Engineer: The target is a YafQ family toxin of a type II toxin-antitoxin system, from the Terrabacteria group. Its sequence is MYLEADYAPAFRRDIKRLQKKHIDTKPLRDLIQLVLENSVESKETLRRRHMMHTLKGEWQGSYECHVANAGDWLIIWSETNELAYFQRTGSHDELFR

The starting binder is a nanobody: QWQLVESGGGLVQAGGSLRLSCTASGFTFSIKVMGWYRQTAGNEREWVAAIKRRGGTKYADSVKGRFTISRDNAKNTVYLQMNSLKPEDTAVYYCAADLVAIGLFGPEDAYWGQGTPVTVSS

Predicted starting complex, target first:
């Protein structure tokens, strides 16, 4: 039921960047937990409250969510049946420039 | 209400071995990522090893090939087998548990044990 998680080197660098800016990373941690729970309810929360959708182009097959209700803060990841692979997090400009 | 209890620390000669154990209660052990950190006096806690829900492992470069992490979900226990010990391995060893990842956001996001001291003499 719970997915395993892997984190790309770029994702780890993105987190360090957020921490250097003194951004509260709890919303990001909570969202990752929803992804890993991988339940019908958690996926519904991701769709309804975090605007989860699939990406195209360079990120074909990956998902995107808004991490918090306010501000420009996104997370990109891909999934298998057993694993979530977290790729990037940050502002739209940081991820899609 | 939850607990993580480490055991198996002690004094050992360089080149020797120790096996640390950490037994958990008060939370669902099987869904947690488990790990070990260590701390020397005056320093921040240093990540040592982690083991995923289904047994995948990762190690700090300083311990690869010498330390092995394992888990027994039936016993709610994670282990750290430490071989070829060096004086630099001297530290208090802490067990950690987390739903997300050990060490991704920093040590304050995990559940921690009280620690078990390990001393490696030359």
């Amino acid at each position: 039921m719970y997915l395993e998680a892997d984190y790309a080197p770029a994702f780890r660098r993105d987190i360090k960047r957020l921490q250097k800016k003194h951004i509260d990373t709890k919303p990001l941690r909570d969202l990752i937990q929803l992804v890993l729970e991988n339940s019908v309810e958690s996926k519904e929360t991701l769709r309804r409250r975090h605007m989860m959708h699939t990406l195209k182009g360079e990120w074909q097959g990956s998902y995107e969510c808004h991490v918090a209700n306010a501000g420009d803060w996104l997370i990109i990841w891909s999934e298998t049946n057993e694993l979530a692979y977290f790729q990037r997090t940050g502002s739209h400009d940081e991820l899609f420039r | 209400q939850w607990q993580l209890v480490e055991s198996g620390g002690g004094l050992v000669q360089a080149g020797g071995s120790l096996r640390l154990s950490c037994t958990a209660s008060g939370f669902t052990f099987s869904i947690k990522v488990m790990g070990w950190y260590r701390q020397t006096a005056g320093n921040e806690r240093e990540w040592v090893a982690a083991i995923k829900r289904r047994g995948g492992t990762k190690y700090a470069d300083s311990v690869k090939g010498r330390f092995t992490i394992s888990r027994d979900n039936a016993k709610n226990t994670v282990y750290l087998q430490m071989n070829s010990l060096k004086p630099e391995d001297t530290a208090v060893y802490y067990c950690a548990a987390d739903l997300v990842a050990i060490g991704l956001f920093g040590p304050e996001d995990a559940y921690w044990g009280q620690g078990t001291p390990v001393t490696v003499s030359s």

Where does it sit?

Analyst: Against the target's N-terminal strand, around E4 to Y7, and the helices carrying I15, R29 and Q33. Numbering is sequential along each chain, not an antibody scheme. All structures and outcomes here are computed rather than measured.

Engineer: What does R54Y do in the binder's CDR2?

Analyst: It is predicted to weaken binding greatly. R54 forms a salt bridge with target E4 and a hydrogen bond to the backbone of target Y2. The mutant has no reliable placement, perhaps because tyrosine lacks the positive charge.

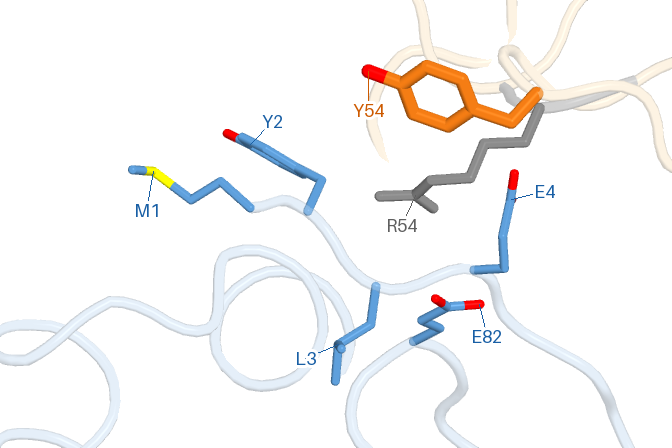
R54Y laid onto the earlier pose, with the old side chain gray, the new one orange, and target Y2, E4 and E82 blue. Each close-up shows one of several predicted models, with close polar atoms joined by dashes; the text goes by what most predictions agree on, which may be fewer bonds.

Engineer: And R53L in CDR2 with D98E in CDR3?

Analyst: The pair underperforms in silico. R53 forms a salt bridge with target E4, and D98 with target R29. Leucine removes one charge and glutamate extends the other, but the docking is uncertain and neither can be singled out.

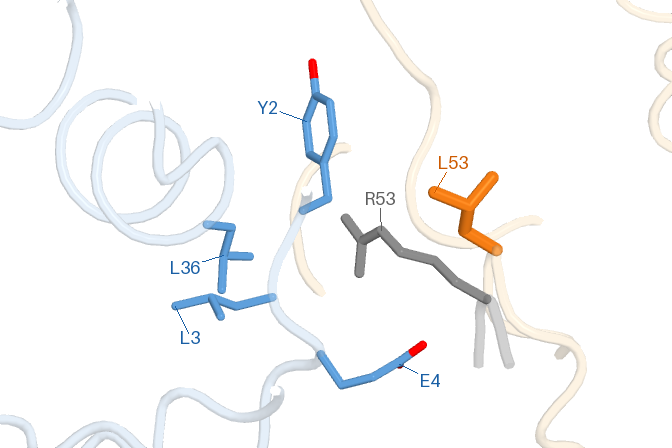
R53L beside target Y2, L3 and E4.

Engineer: What about L99K in CDR3?

Analyst: The modelled interaction gets much weaker. L99 rests against target Y2 and Q33, where a charge may be poorly tolerated, although no dependable structure shows this.

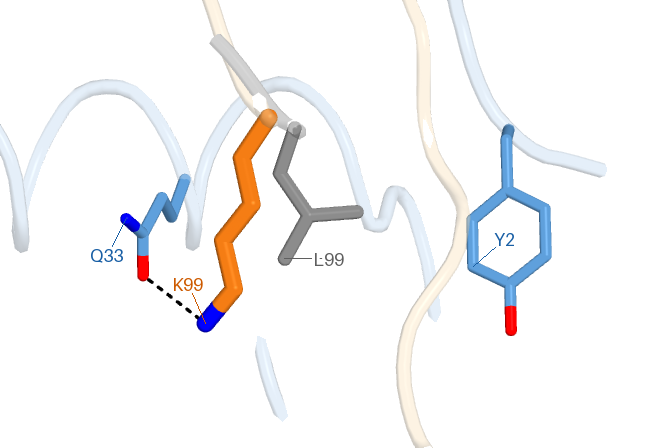
L99K with target Y2 and Q33.

Engineer: Suppose D98E comes with V100I, also in CDR3?

Analyst: That is expected to hurt badly. Near the D98 salt bridge, V100 fits against target R29 and I32. Both substitutions add bulk and might crowd the helix, but the mutant's position is unresolved.

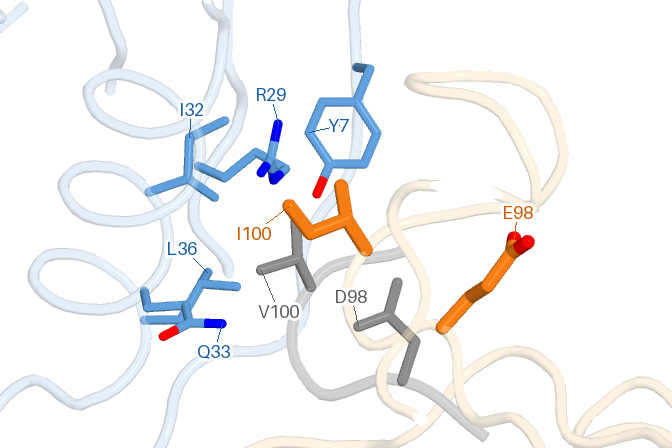
V100I and D98E near target Y7, R29 and I32.

Engineer: How do R54G and L99K fare together?

Analyst: They are far less likely to give binding, by the model. Glycine cannot pair with target E4's charge, and lysine replaces a nonpolar contact with target Y2. With no trustworthy pose, either could be responsible.

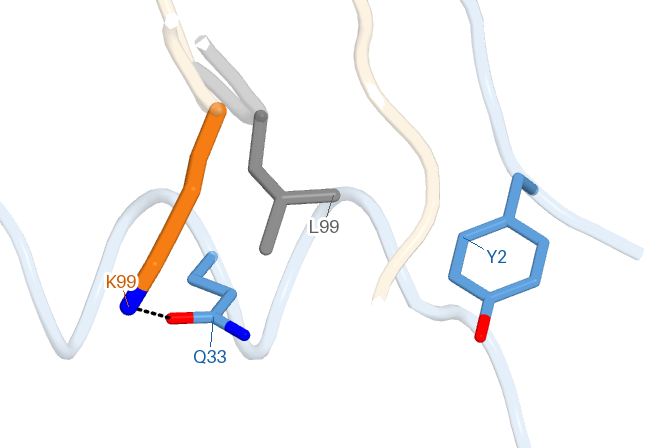
L99K beside target Y2 and Q33.

Engineer: What happens with K32Y in CDR1?

Analyst: It outperforms the start by a wide margin in silico and becomes the running best. Neither side chain touches the target consistently, and binder R53 loses its hydrogen bond to target L3, so contacts do not explain the gain. Tyrosine may help shape the binder's loops.

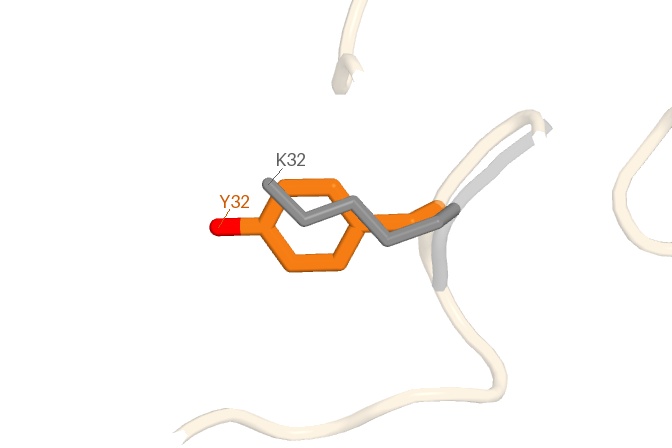
K32Y, with no target residue near enough to draw.

Engineer: On that background, K58P in CDR2 with D109Y in CDR3?

Analyst: The modelled interaction gets stronger, and both are kept. Proline removes a positive charge near target R12, plausibly easing repulsion. Tyrosine trades a salt bridge with target R29 for packing against target K26 and R29, whose long side chains suit a ring. Either substitution could supply the benefit.

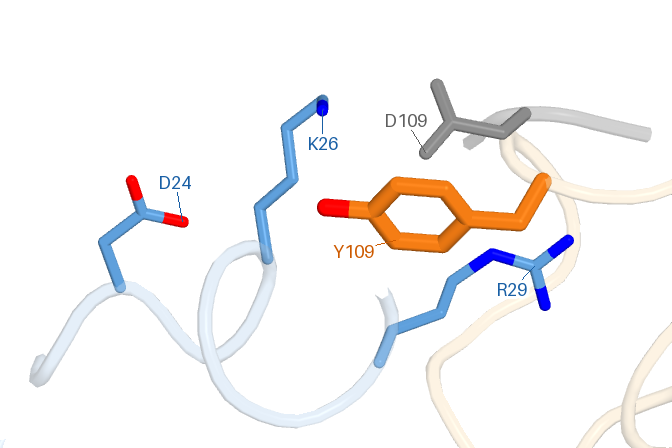
D109Y among target D24, K26 and R29.

Engineer: What of I31L in CDR1 with F105H in CDR3?

Analyst: Predicted binding weakens sharply. I31 touches target Y2, while F105 nestles among target I15, T25, L28, R29 and I32. Polar histidine probably suits that largely hydrophobic patch poorly, but the pose is uncertain and I31L may contribute.

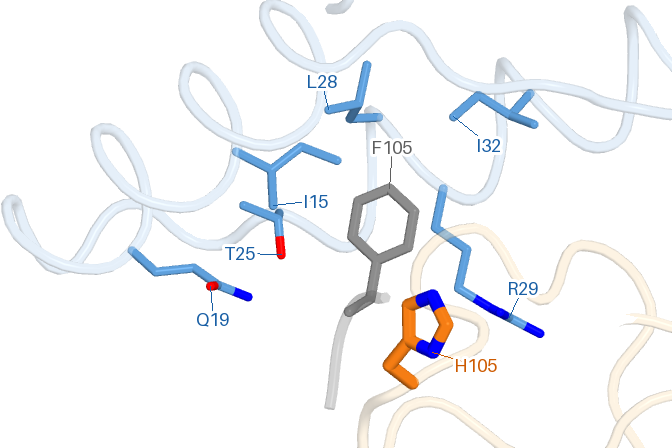
F105H laid onto the earlier pose, with target I15, L28, R29 and I32.

Engineer: And R53N in CDR2?

Analyst: It is expected to help and joins the running best. Asparagine gives up contacts with target Y2 and L3, but its backbone still bonds to target E4. Binder T28 and S30 now reach target Y2, and binder I31 reaches target Q33, suggesting that a smaller polar residue lets CDR1 settle closer.

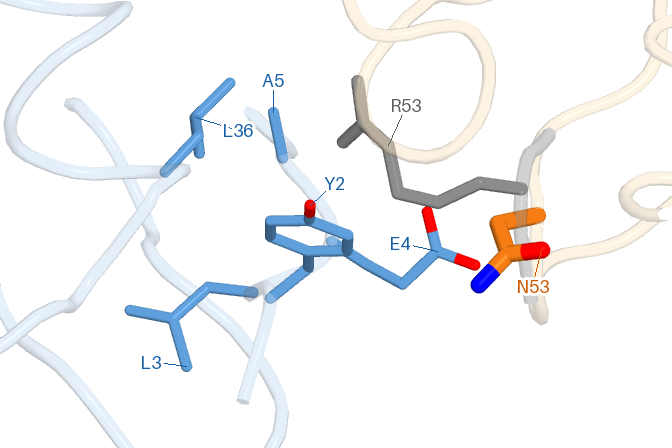
R53N beside target Y2, L3 and E4.

Engineer: How does Y32Q compare?

Analyst: It underperforms heavily in silico. Y32 now grazes target R29 and Q33, whereas glutamine makes no lasting contact, and binder V100 leaves target A5 and F86. The tyrosine may be supporting CDR3.

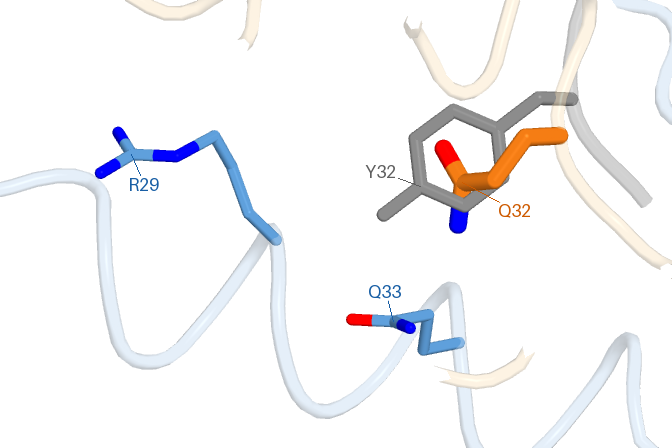
Y32Q with target R29 and Q33.

Engineer: What about L99R with Y109F, both in CDR3?

Analyst: They are predicted to weaken binding. Leucine's packing against target R29 and Q33 gives way to glancing contacts, while phenylalanine loses tyrosine's hydrogen bond to target D24 and its contact with target K26. Both losses could matter.

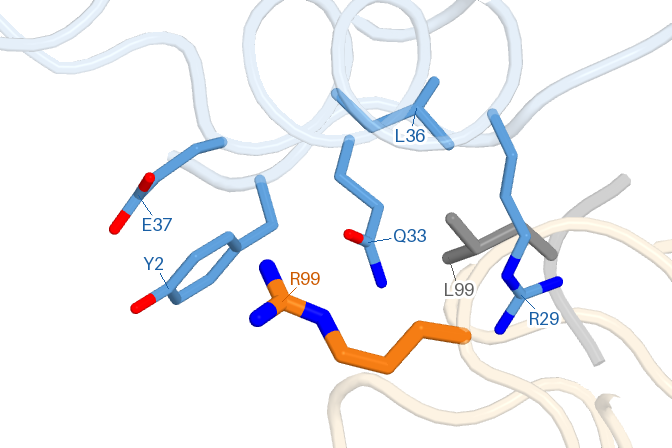
L99R near target Y2, R29, Q33 and E37.

Engineer: And Y109L?

Analyst: The modelled interaction gets far weaker. Leucine still lies against target K26 and R29 but cannot hydrogen-bond to target D24, so packing alone seems insufficient.

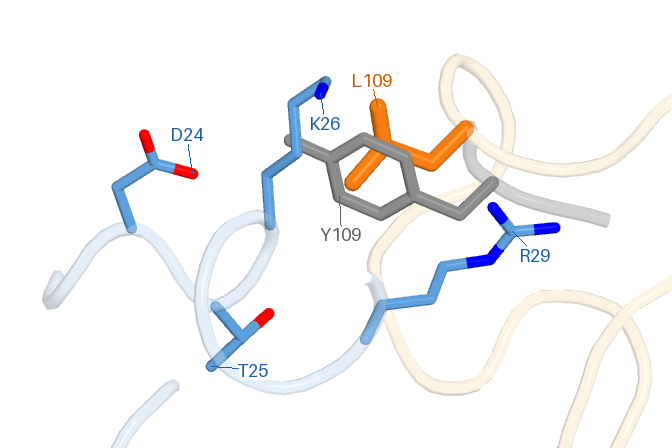
Y109L with target D24, K26 and R29.

Engineer: What does K52E do in CDR2?

Analyst: It is expected to hurt severely. K52 forms a salt bridge with target D6 and bonds to the backbone of target A5. Glutamate puts a like charge near that aspartate and pairs with target R12 in a shifted pose, which apparently does not compensate.

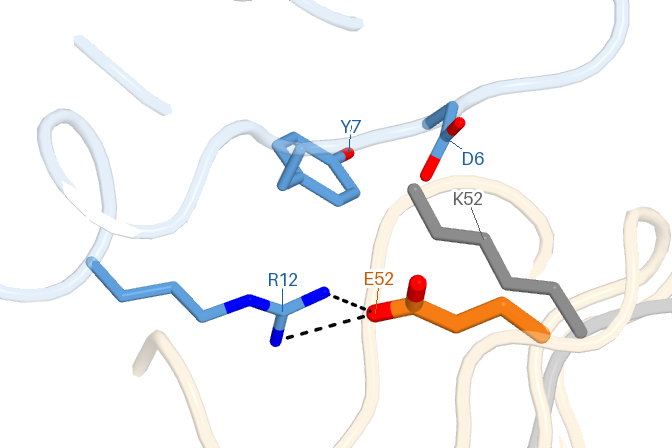
K52E, with the old binder laid onto the new pose, near target D6, Y7 and R12.

Engineer: How do R54G and L99K behave on this running best?

Analyst: The mutant is less likely to bind, by the model. Glycine keeps a backbone bond to target E4 but loses arginine's bonds to target Y2 and E82. Lysine only skims the helix that leucine pressed against. Their effects cannot be separated.

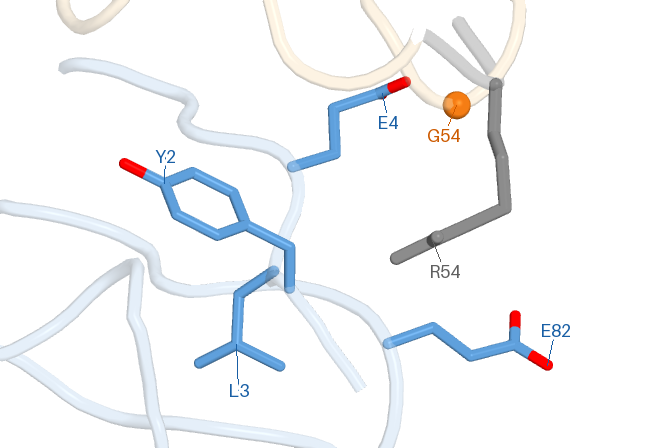
R54G beside target Y2, E4 and E82.

Engineer: What about Y32F?

Analyst: Predicted binding gets much weaker. The light contacts with target R29 and Q33 fade, and binder V100 again leaves target A5 and F86. Only the hydroxyl is removed, so it appears important, though the contacts do not reveal why.

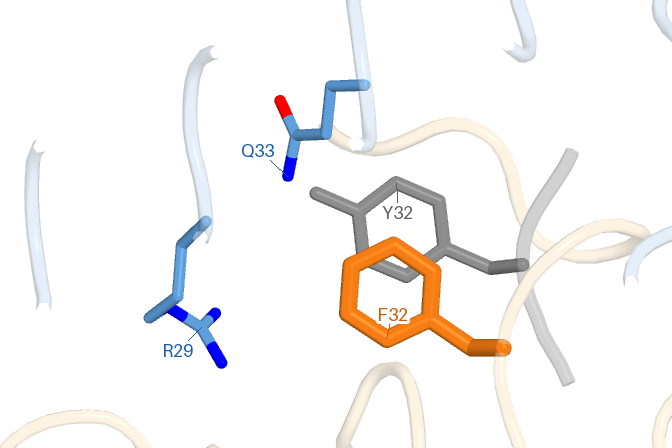
Y32F with target R29 and Q33.

Engineer: And Y109F by itself?

Analyst: It underperforms greatly in silico and cannot be placed reliably. Losing the hydroxyl that bonds to target D24 is the likely cause, consistent with Y109L. Why the drop is milder alongside L99R is unexplained.

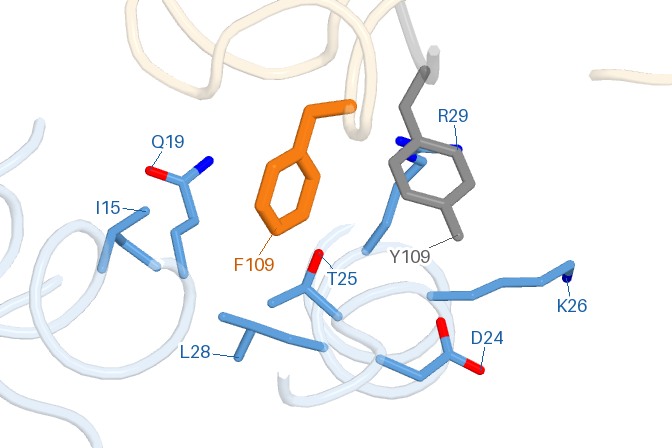
Y109F near target D24, K26 and R29.

Engineer: What does D98H do in CDR3?

Analyst: Predicted binding is about unchanged, and the substitution is not kept. The salt bridge to target R29 goes, as does binder K52's to target D6. New hydrogen bonds, from binder T28 to target E37 and binder Y32 to target Q33, may offset this.

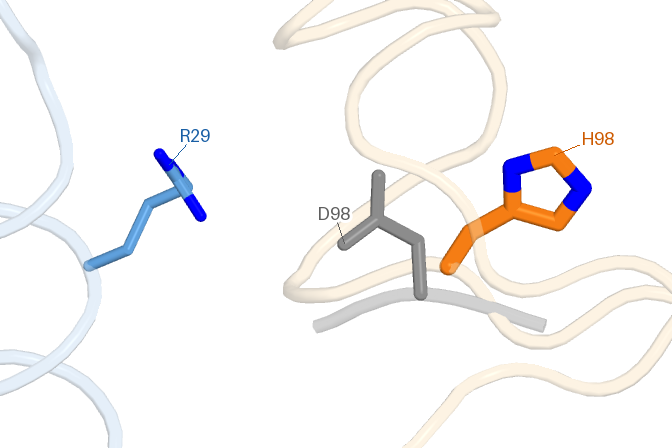
D98H beside target R29.

Engineer: And I31T in CDR1?

Analyst: It is expected to hurt. Isoleucine spans target Y2, Q33 and L36, of which threonine retains only Y2. The smaller, more polar side chain probably covers this surface less well.

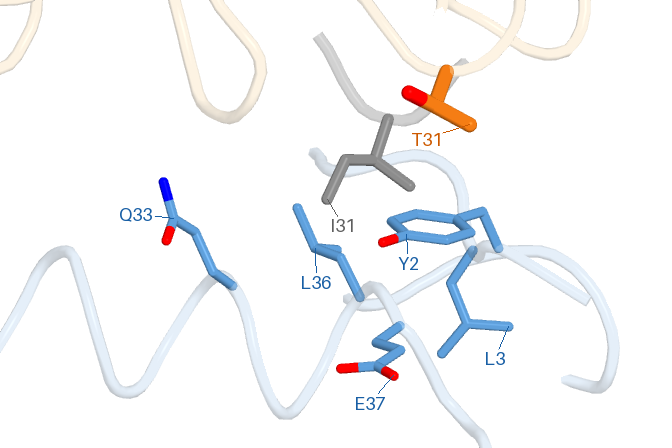
I31T with target Y2, Q33 and L36.

Engineer: Which design comes out best overall?

Analyst: The one carrying K32Y, R53N, K58P and D109Y. It far outperforms the start in silico, with a confidently predicted interface. Its sequence is QWQLVESGGGLVQAGGSLRLSCTASGFTFSIYVMGWYRQTAGNEREWVAAIKNRGGTPYADSVKGRFTISRDNAKNTVYLQMNSLKPEDTAVYYCAADLVAIGLFGPEYAYWGQGTPVTVSS

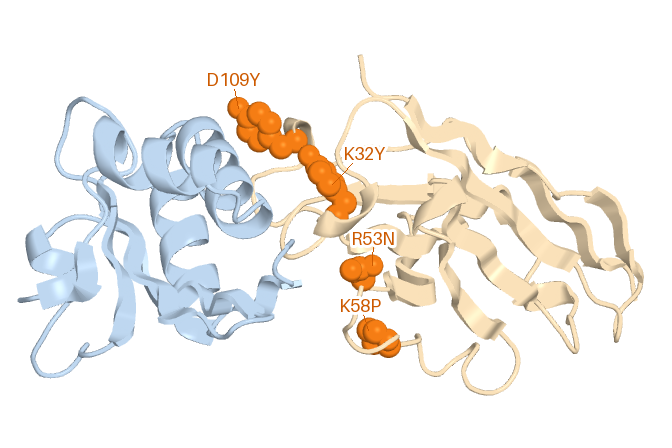
The final complex, with the target pale blue, the binder pale orange, and side chains that differ from the start as orange spheres.

Engineer: So what does this target want from a binder?

Analyst: Along the target's acidic strand, the predictions favor binder K52 pairing with target D6, and binder R54 bonding to the target's backbone. Between them, asparagine does better than arginine, so not every position needs a positive charge.

Against the helices, they favor hydrophobic binder residues: I31, L99 and probably F105, with V100 packing on the neighboring strands. Those last two change only in double mutants, so their roles are less certain. Tyrosine is preferred at binder positions 32 and 109, the first perhaps supporting the loops, the second joining ring packing to a hydrogen bond with target D24. Removing the binder's positive charge near target R12 may also help.

The predictions argue against an acid at binder position 52, losing arginine at 54, a positive charge at 99, threonine at 31, or removing either tyrosine's hydroxyl.